# Mutating a helical minibinder against a BrnT family toxin

The surface this binder covers on its target, a bacterial BrnT family toxin, is a patch of beta sheet flanked by helices, with hydrophobic side chains lying among charged and polar ones. The binder is a helical miniprotein of 93 residues. All structures and effects here come from comparing computed models, and none is measured.

Target sequence: MRYSWDEKKARINFEKHGIRFEEAQVIWSDPFAIEFLDSEEILKEERYLRIGINPARGTLLVVYCERDDGETIRIISARRATSFERQTYEKELRS

Starting binder sequence: DLDEFAEALLERLLDVLDSNDGRISIEEIKSIFEEVYEENGPDIDKEEFMKAVDELLKGYAESMDEIEEDDMRSSIAFLVHALKKRLEKILQQ

Each round applies a pair of binder mutations to the parent, meaning the best design so far. The outcome belongs to the pair, so any attempt to divide it between the two is an inference.

## Round 1: Glu11 to Arg and Arg73 to Gln

Predicted binding improves with Glu11 to Arg and Arg73 to Gln. In helix 1, Glu11 rests against target Ile42, whereas Arg11 forms a salt bridge with target Glu40. In helix 4, Arg73 only grazes target Asp38 and Leu43, while Gln73 hydrogen bonds to target Ser39. This acidic, polar stretch seems to reward side chains placed to reach a partner, more than positive charge as such. Both mutations carry forward.

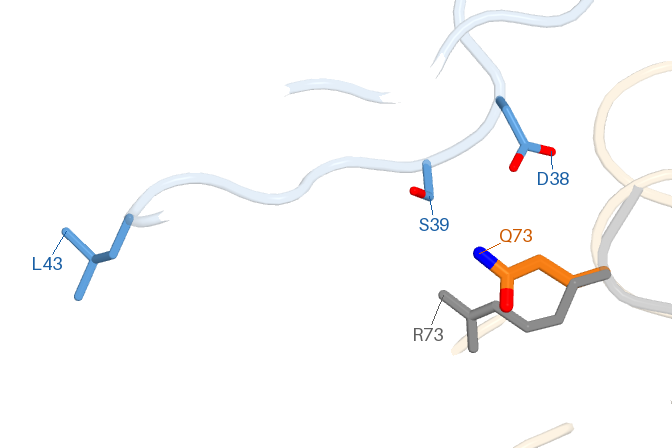
Arg73 to Gln beside target Asp38, Ser39 and Leu43, with the old side chain gray, the new one orange and target residues blue. The close-ups each come from a single predicted structure, whose polar contacts are dashed; the text follows the consensus of the predictions, so the two can differ.

## Round 2: Ser63 to Asn and Glu66 to Ile

For Ser63 to Asn with Glu66 to Ile, both in helix 3, the computed verdict is unfavorable. Asn63 keeps serine's hydrogen bond to the backbone of target Phe84. Glu66, however, lies against target Thr82 and hydrogen bonds to both the backbone and side chain of target Ser83. Isoleucine has no polar group and keeps none of this, which is the likelier cost. The parent stays.

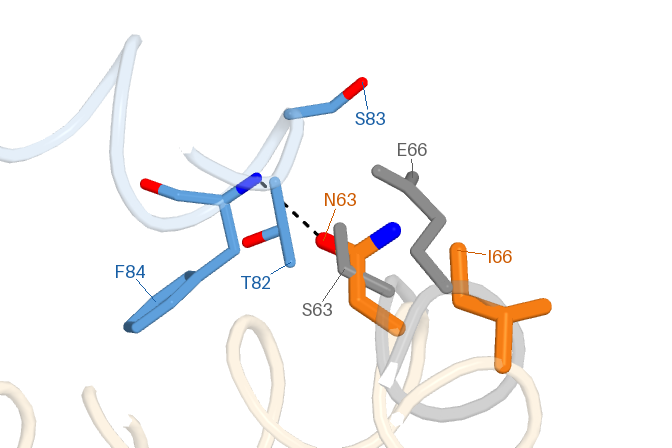
Ser63 to Asn and Glu66 to Ile with target Thr82, Ser83 and Phe84.

## Round 3: His81 to Gly and Lys85 to Phe

When His81 to Gly and Lys85 to Phe enter the parent's helix 4, modelled binding improves. Gly81 gives up most of histidine's contact with target Phe36. Where Lys85 touches target Leu93, Phe85 covers both target Glu92 and Leu93. Binder Leu10 also settles onto target Leu37. The ring may offer a better nonpolar surface, and the missing side chain may let the helix sit more comfortably. This design becomes the parent.

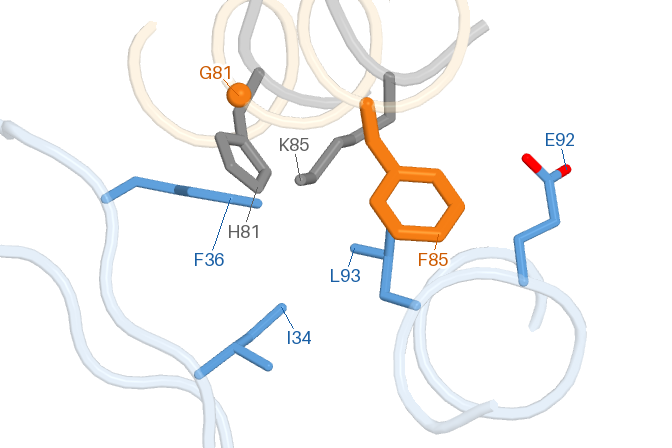
Lys85 to Phe and His81 to Gly near target Ile34, Phe36, Glu92 and Leu93.

## Round 4: Asp70 to Trp and Gly81 to Trp

The mutant with Asp70 to Trp and Gly81 to Trp is predicted to be strongly affinity-reducing. At the start of helix 4, Trp70 trades a salt bridge with target Lys16 for packing and a hydrogen bond to target His17. Trp81 reaches target Ile34, Phe36 and Leu93, but binder Leu10 and Leu14 lose their contacts, suggesting that the added bulk lifts helix 1 away. Neither mutation is kept.

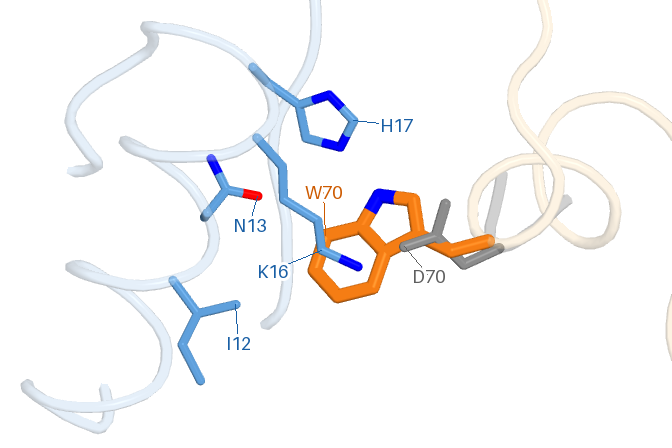
Asp70 to Trp with target Ile12, Asn13, Lys16 and His17.

## Round 5: Ala8 to Glu and Tyr60 to Phe

The variant carrying Ala8 to Glu and Tyr60 to Phe is modelled as affinity-preserving. Position 8 in helix 1 has no lasting target contact either way. In helix 3, Phe60 leans on target Phe84 as tyrosine does, so the hydroxyl looks dispensable. The parent is retained.

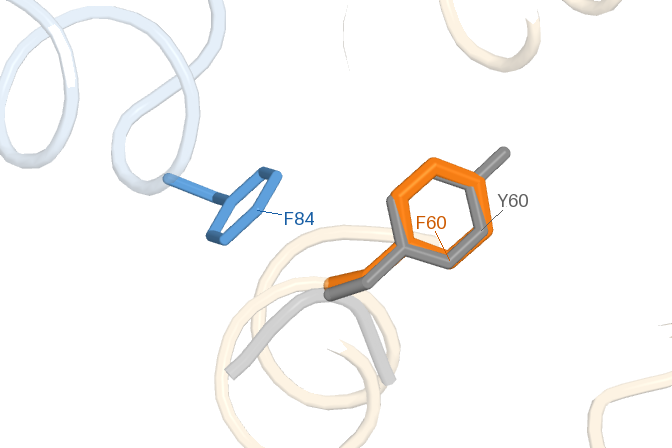
Tyr60 to Phe beside target Phe84.

## Round 6: Arg11 to Lys and Gln73 to Arg

Arg11 to Lys with Gln73 to Arg is expected to weaken binding. Lys11 still touches target Glu40, but without the salt bridge. In this parent, Gln73 hydrogen bonds to the backbone and side chain of target Asp38, which Arg73 hardly reaches. Both new residues have a suitable charge, so the problem is probably geometry. The pair is dropped.

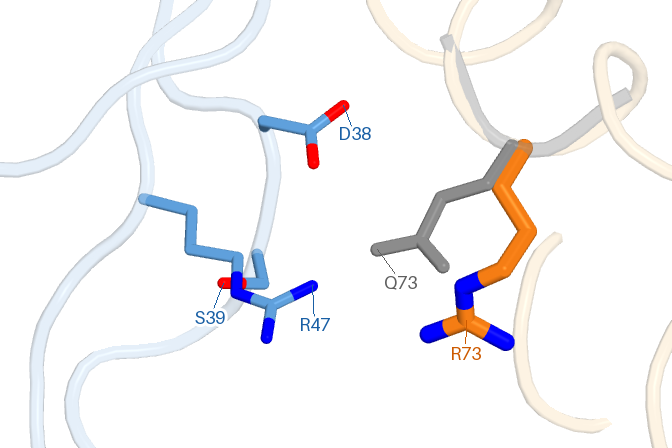
Gln73 to Arg with target Asp38, Ser39 and Arg47.

## Round 7: Ala82 to Pro and Arg86 to Lys

Predicted binding is severely impaired by Ala82 to Pro and Arg86 to Lys. Pro82 makes fuller contact with target Phe36 and Thr88 than alanine does, but proline lacks the backbone NH that a helix needs and probably strains helix 4. Lys86 also loses arginine's salt bridge with target Glu92. The parent stands.

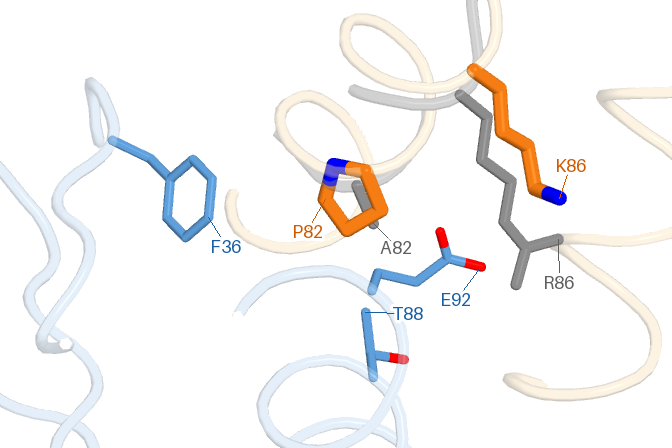
Ala82 to Pro and Arg86 to Lys near target Phe36, Thr88 and Glu92.

## Round 8: Asp15 to Lys and Asp70 to Ser

For Asp15 to Lys with Asp70 to Ser, the computed verdict is neutral. Neither residue at position 15 in helix 1 engages the target. Ser70 replaces the salt bridge to target Lys16 with a hydrogen bond, so a small polar residue appears sufficient there. The parent is unchanged.

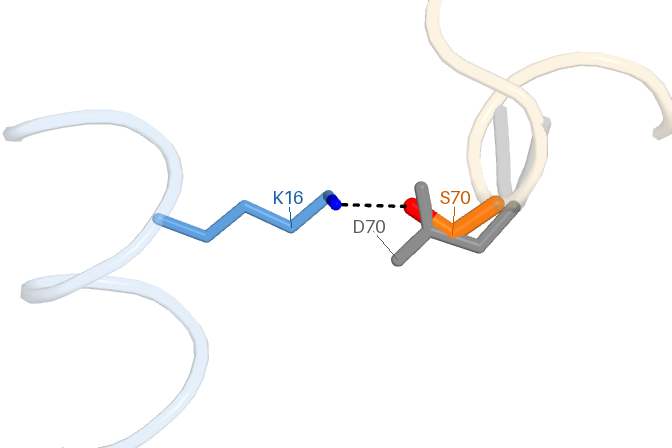
Asp70 to Ser beside target Lys16.

## Round 9: Ser74 to Pro and Ser75 to Asn

When Ser74 to Pro and Ser75 to Asn go into the parent, modelled binding is greatly weakened. Pro74 touches target Val63 but gives up serine's hydrogen bond to target Arg79, and binder Asp71 loses its contact with that arginine too. Asn75 gains a hydrogen bond to target Glu85, apparently too little to offset these losses and a proline within helix 4. Both are discarded.

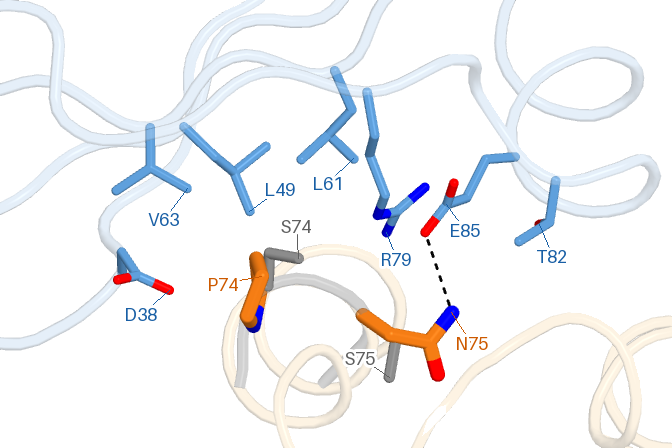
Ser74 to Pro and Ser75 to Asn among target residues including Val63, Arg79 and Glu85.

## Round 10: Gln73 to Arg and Gly81 to Ala

The mutant combining Gln73 to Arg and Gly81 to Ala is predicted to reduce affinity. Arg73 forfeits the hydrogen bonds to target Asp38. Ala81 presses on target Phe36, while binder Leu10 and Leu14 come off the target. The lost bonds could explain the result alone, though even a methyl at 81 may shift the fit. The parent stays.

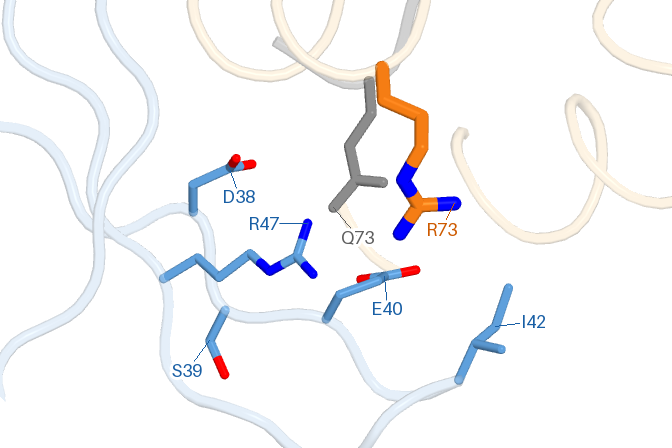
Gln73 to Arg with target Asp38, Ser39, Glu40, Ile42 and Arg47.

## Round 11: Gly59 to Asn and Ser74 to Pro

The variant with Gly59 to Asn and Ser74 to Pro is modelled as affinity-lowering. Asn59 in helix 3 meets target Phe84, which glycine only brushes. Pro74 again swaps the bond to target Arg79 for contact with target Val63, and binder Asp71 lets go of target His17 and Arg79. The repeat points toward the proline without isolating it. Neither mutation carries forward.

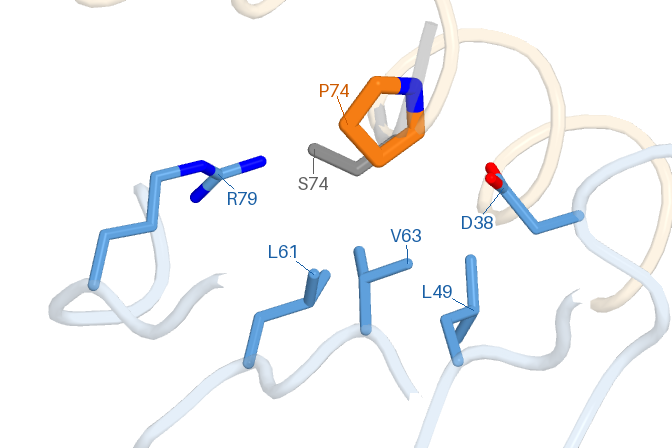
Ser74 to Pro with target Asp38, Leu49, Leu61, Val63 and Arg79.

## Round 12: Glu66 to Gln and Gly81 to Val

Glu66 to Gln with Gly81 to Val is expected to weaken binding sharply. Gln66 preserves glutamate's contacts with target Thr82 and Ser83. Val81 lies against target Phe36, while binder Leu10, Asp71 and Ala77 each lose an interaction. I suspect the beta-branched valine crowds the interface, although the lost charge at 66 may also matter. The parent is kept.

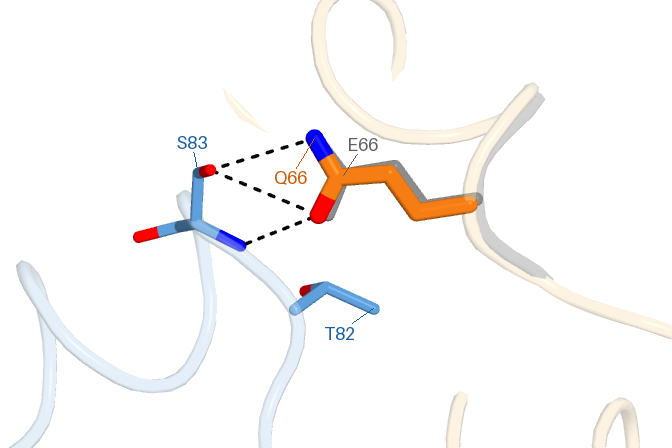
Glu66 to Gln beside target Thr82 and Ser83.

## Round 13: Ala77 to Leu and Gly81 to Tyr

Predicted binding is impaired under Ala77 to Leu and Gly81 to Tyr. Position 77 in helix 4 moves its contact from target Asp38 to target Leu37 and Leu49, and Tyr81 spreads over target Ile34, Phe36 and Leu93. Meanwhile binder Arg11 loses its salt bridge and binder Gln73 its bond to the target Asp38 side chain. The extra packing seems to displace useful polar contacts, and the pair is dropped.

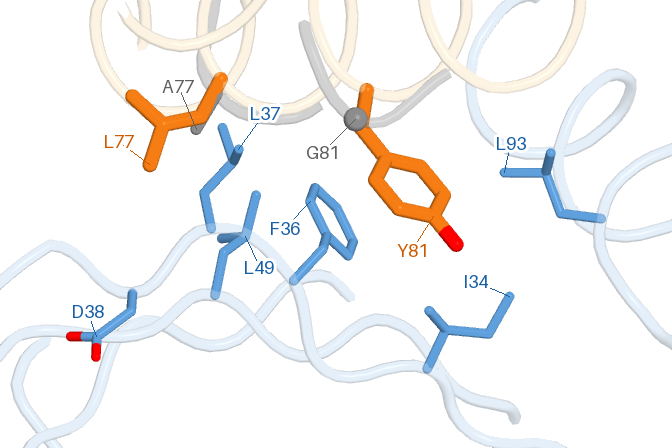
Ala77 to Leu and Gly81 to Tyr with target Ile34, Phe36, Leu37, Asp38, Leu49 and Leu93.

## Round 14: Leu10 to Gln and Ala77 to Ser

On Leu10 to Gln with Ala77 to Ser, the computed verdict is neutral. Leu10 rests on target Leu37 and Asp38, and Gln10 hydrogen bonds to their backbone. Ser77 keeps alanine's contact with target Asp38 and adds hydrogen bonds to it. The new bonds may only repay the cost of taking polar groups out of water. The parent remains.

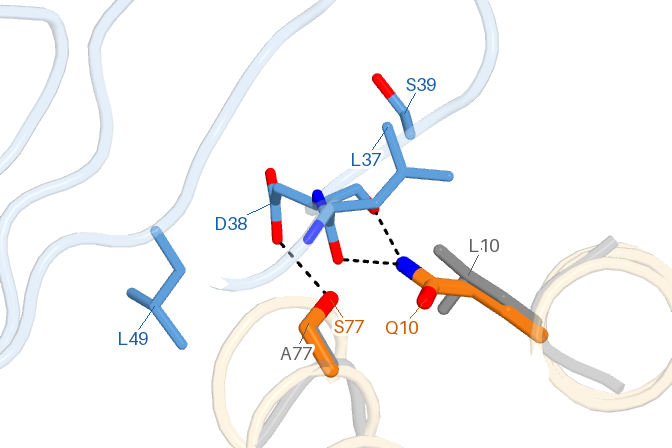
Ala77 to Ser and Leu10 to Gln near target Leu37, Asp38, Ser39 and Leu49.

## Round 15: Glu68 to Asn and Phe85 to Met

When Glu68 to Asn and Phe85 to Met are introduced, modelled binding is essentially unchanged. Loop position 68 only skims the target either way. Met85 keeps contact with target Glu92 and exchanges target Leu93 for Phe36, so another hydrophobic residue seems acceptable. Binder Lys89 takes over the salt bridge to target Glu92 from binder Arg86. The parent is retained.

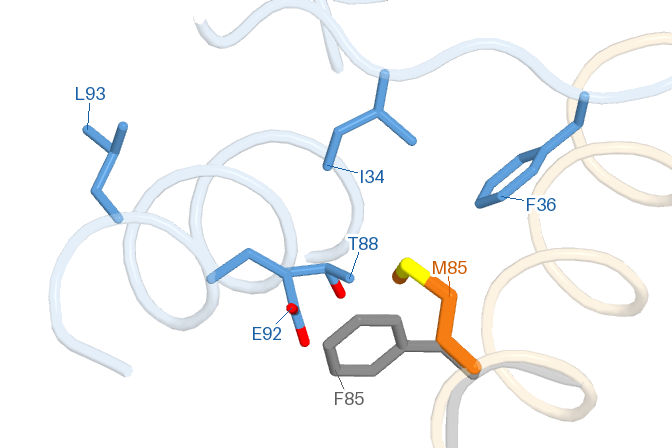
Phe85 to Met with target Ile34, Phe36, Thr88, Glu92 and Leu93.

## Round 16: Gln73 to Tyr and Ser74 to Trp

The mutant with Gln73 to Tyr and Ser74 to Trp is predicted to lose much of its affinity. Tyr73 abandons target Asp38 and finds no stable partner. Trp74 covers target Asp38, Arg47, Leu49 and Val63 but loses the bond to target Arg79. Binder Leu10 and Arg11 lose their interactions too, as if the indole wedges helix 1 away. Neither is kept.

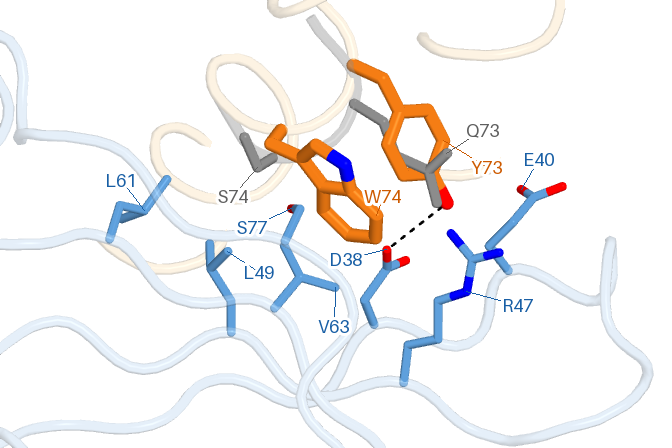
Ser74 to Trp and Gln73 to Tyr among target residues including Asp38, Arg47, Leu49 and Val63.

## Round 17: Ala77 to Val and Phe78 to Trp

The variant carrying Ala77 to Val and Phe78 to Trp is modelled as affinity-lowering. Phe78, midway along helix 4, nests among target Phe36, Ile51, Leu61, Phe84, Glu85, Thr88 and Leu93. Trp78 loses Ile51 and Leu93 from that set, suggesting a poorer fit. Val77 adds target Leu49 to alanine's contact with target Asp38, but binder Leu10 and Arg11 again lose their interactions. The parent stands.

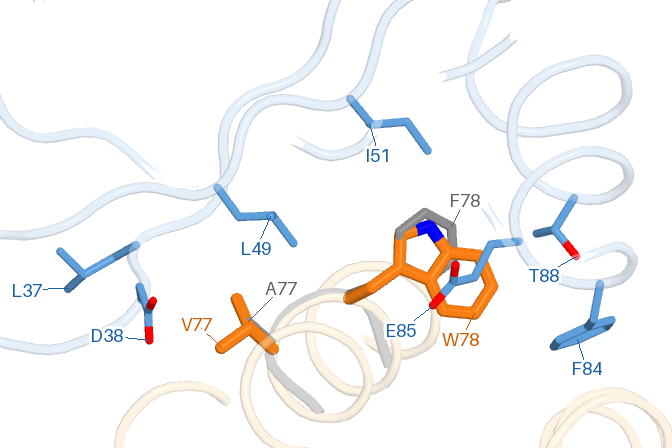
Phe78 to Trp and Ala77 to Val among target residues including Asp38, Leu49, Ile51 and Phe84.

## Round 18: Gly81 to Ala and Arg86 to Ala

Gly81 to Ala with Arg86 to Ala is expected to weaken binding. Ala81 makes closer contact with target Phe36 than glycine does, and Ala86 cannot form the salt bridge to target Glu92. Crowding, the lost charge pair or both could be responsible. The parent stays.

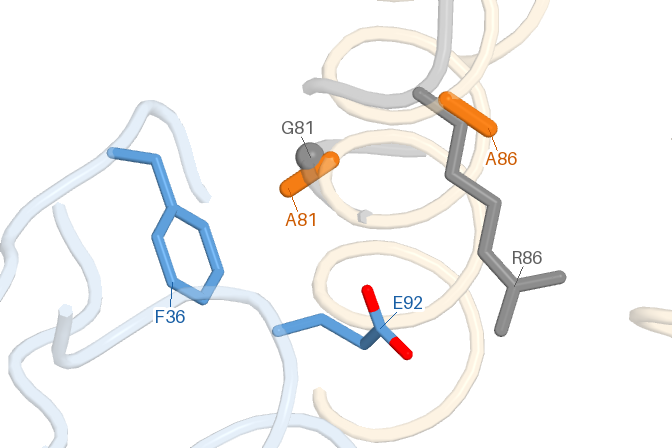
Gly81 to Ala and Arg86 to Ala with target Phe36 and Glu92.

## What this target wants from a binder

The best design overall comes from round 3 and carries Glu11 to Arg, Arg73 to Gln, His81 to Gly and Lys85 to Phe. It is predicted to bind better than the start, and its interface is modelled with confidence.

Final binder sequence: DLDEFAEALLRRLLDVLDSNDGRISIEEIKSIFEEVYEENGPDIDKEEFMKAVDELLKGYAESMDEIEEDDMQSSIAFLVGALKFRLEKILQQ

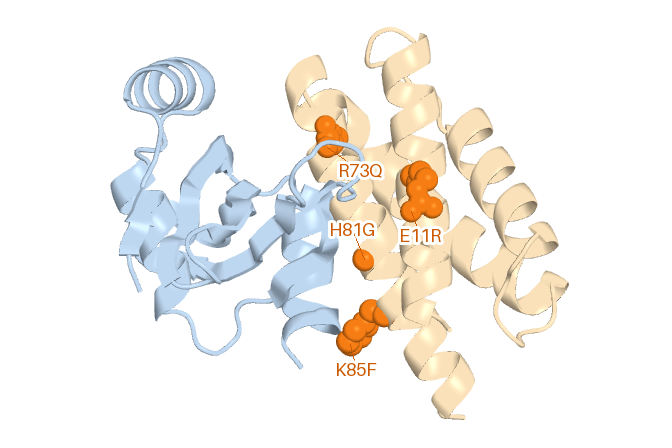
The final complex, with the target pale blue, the binder pale orange and the side chains that differ from the start as orange spheres.

The predictions favor an interface built on binder helix 4, with Phe78 in the target's largely hydrophobic pocket and Phe or Met at 85. Around that anchor they favor small residues: Ser at 74, Ala or Ser at 77 and Gly at 81. Every replacement of Gly81 fares worse, though always alongside another mutation. Helix 3 covers target Phe84, with either Tyr or Phe at binder position 60.

At the rim, the models favor well-placed polar groups: binder Arg11 for target Glu40, Gln73 for target Asp38, Glu66 for target Ser83, Asp or Ser at 70 for target Lys16, and a basic partner such as Arg86 for target Glu92. They disfavor pairs that put proline in helix 4, Arg or Tyr at 73, or extra hydrophobic bulk at 74, 77, 78 or 81. Larger side chains there often gain local packing while contacts elsewhere, especially from helix 1, disappear.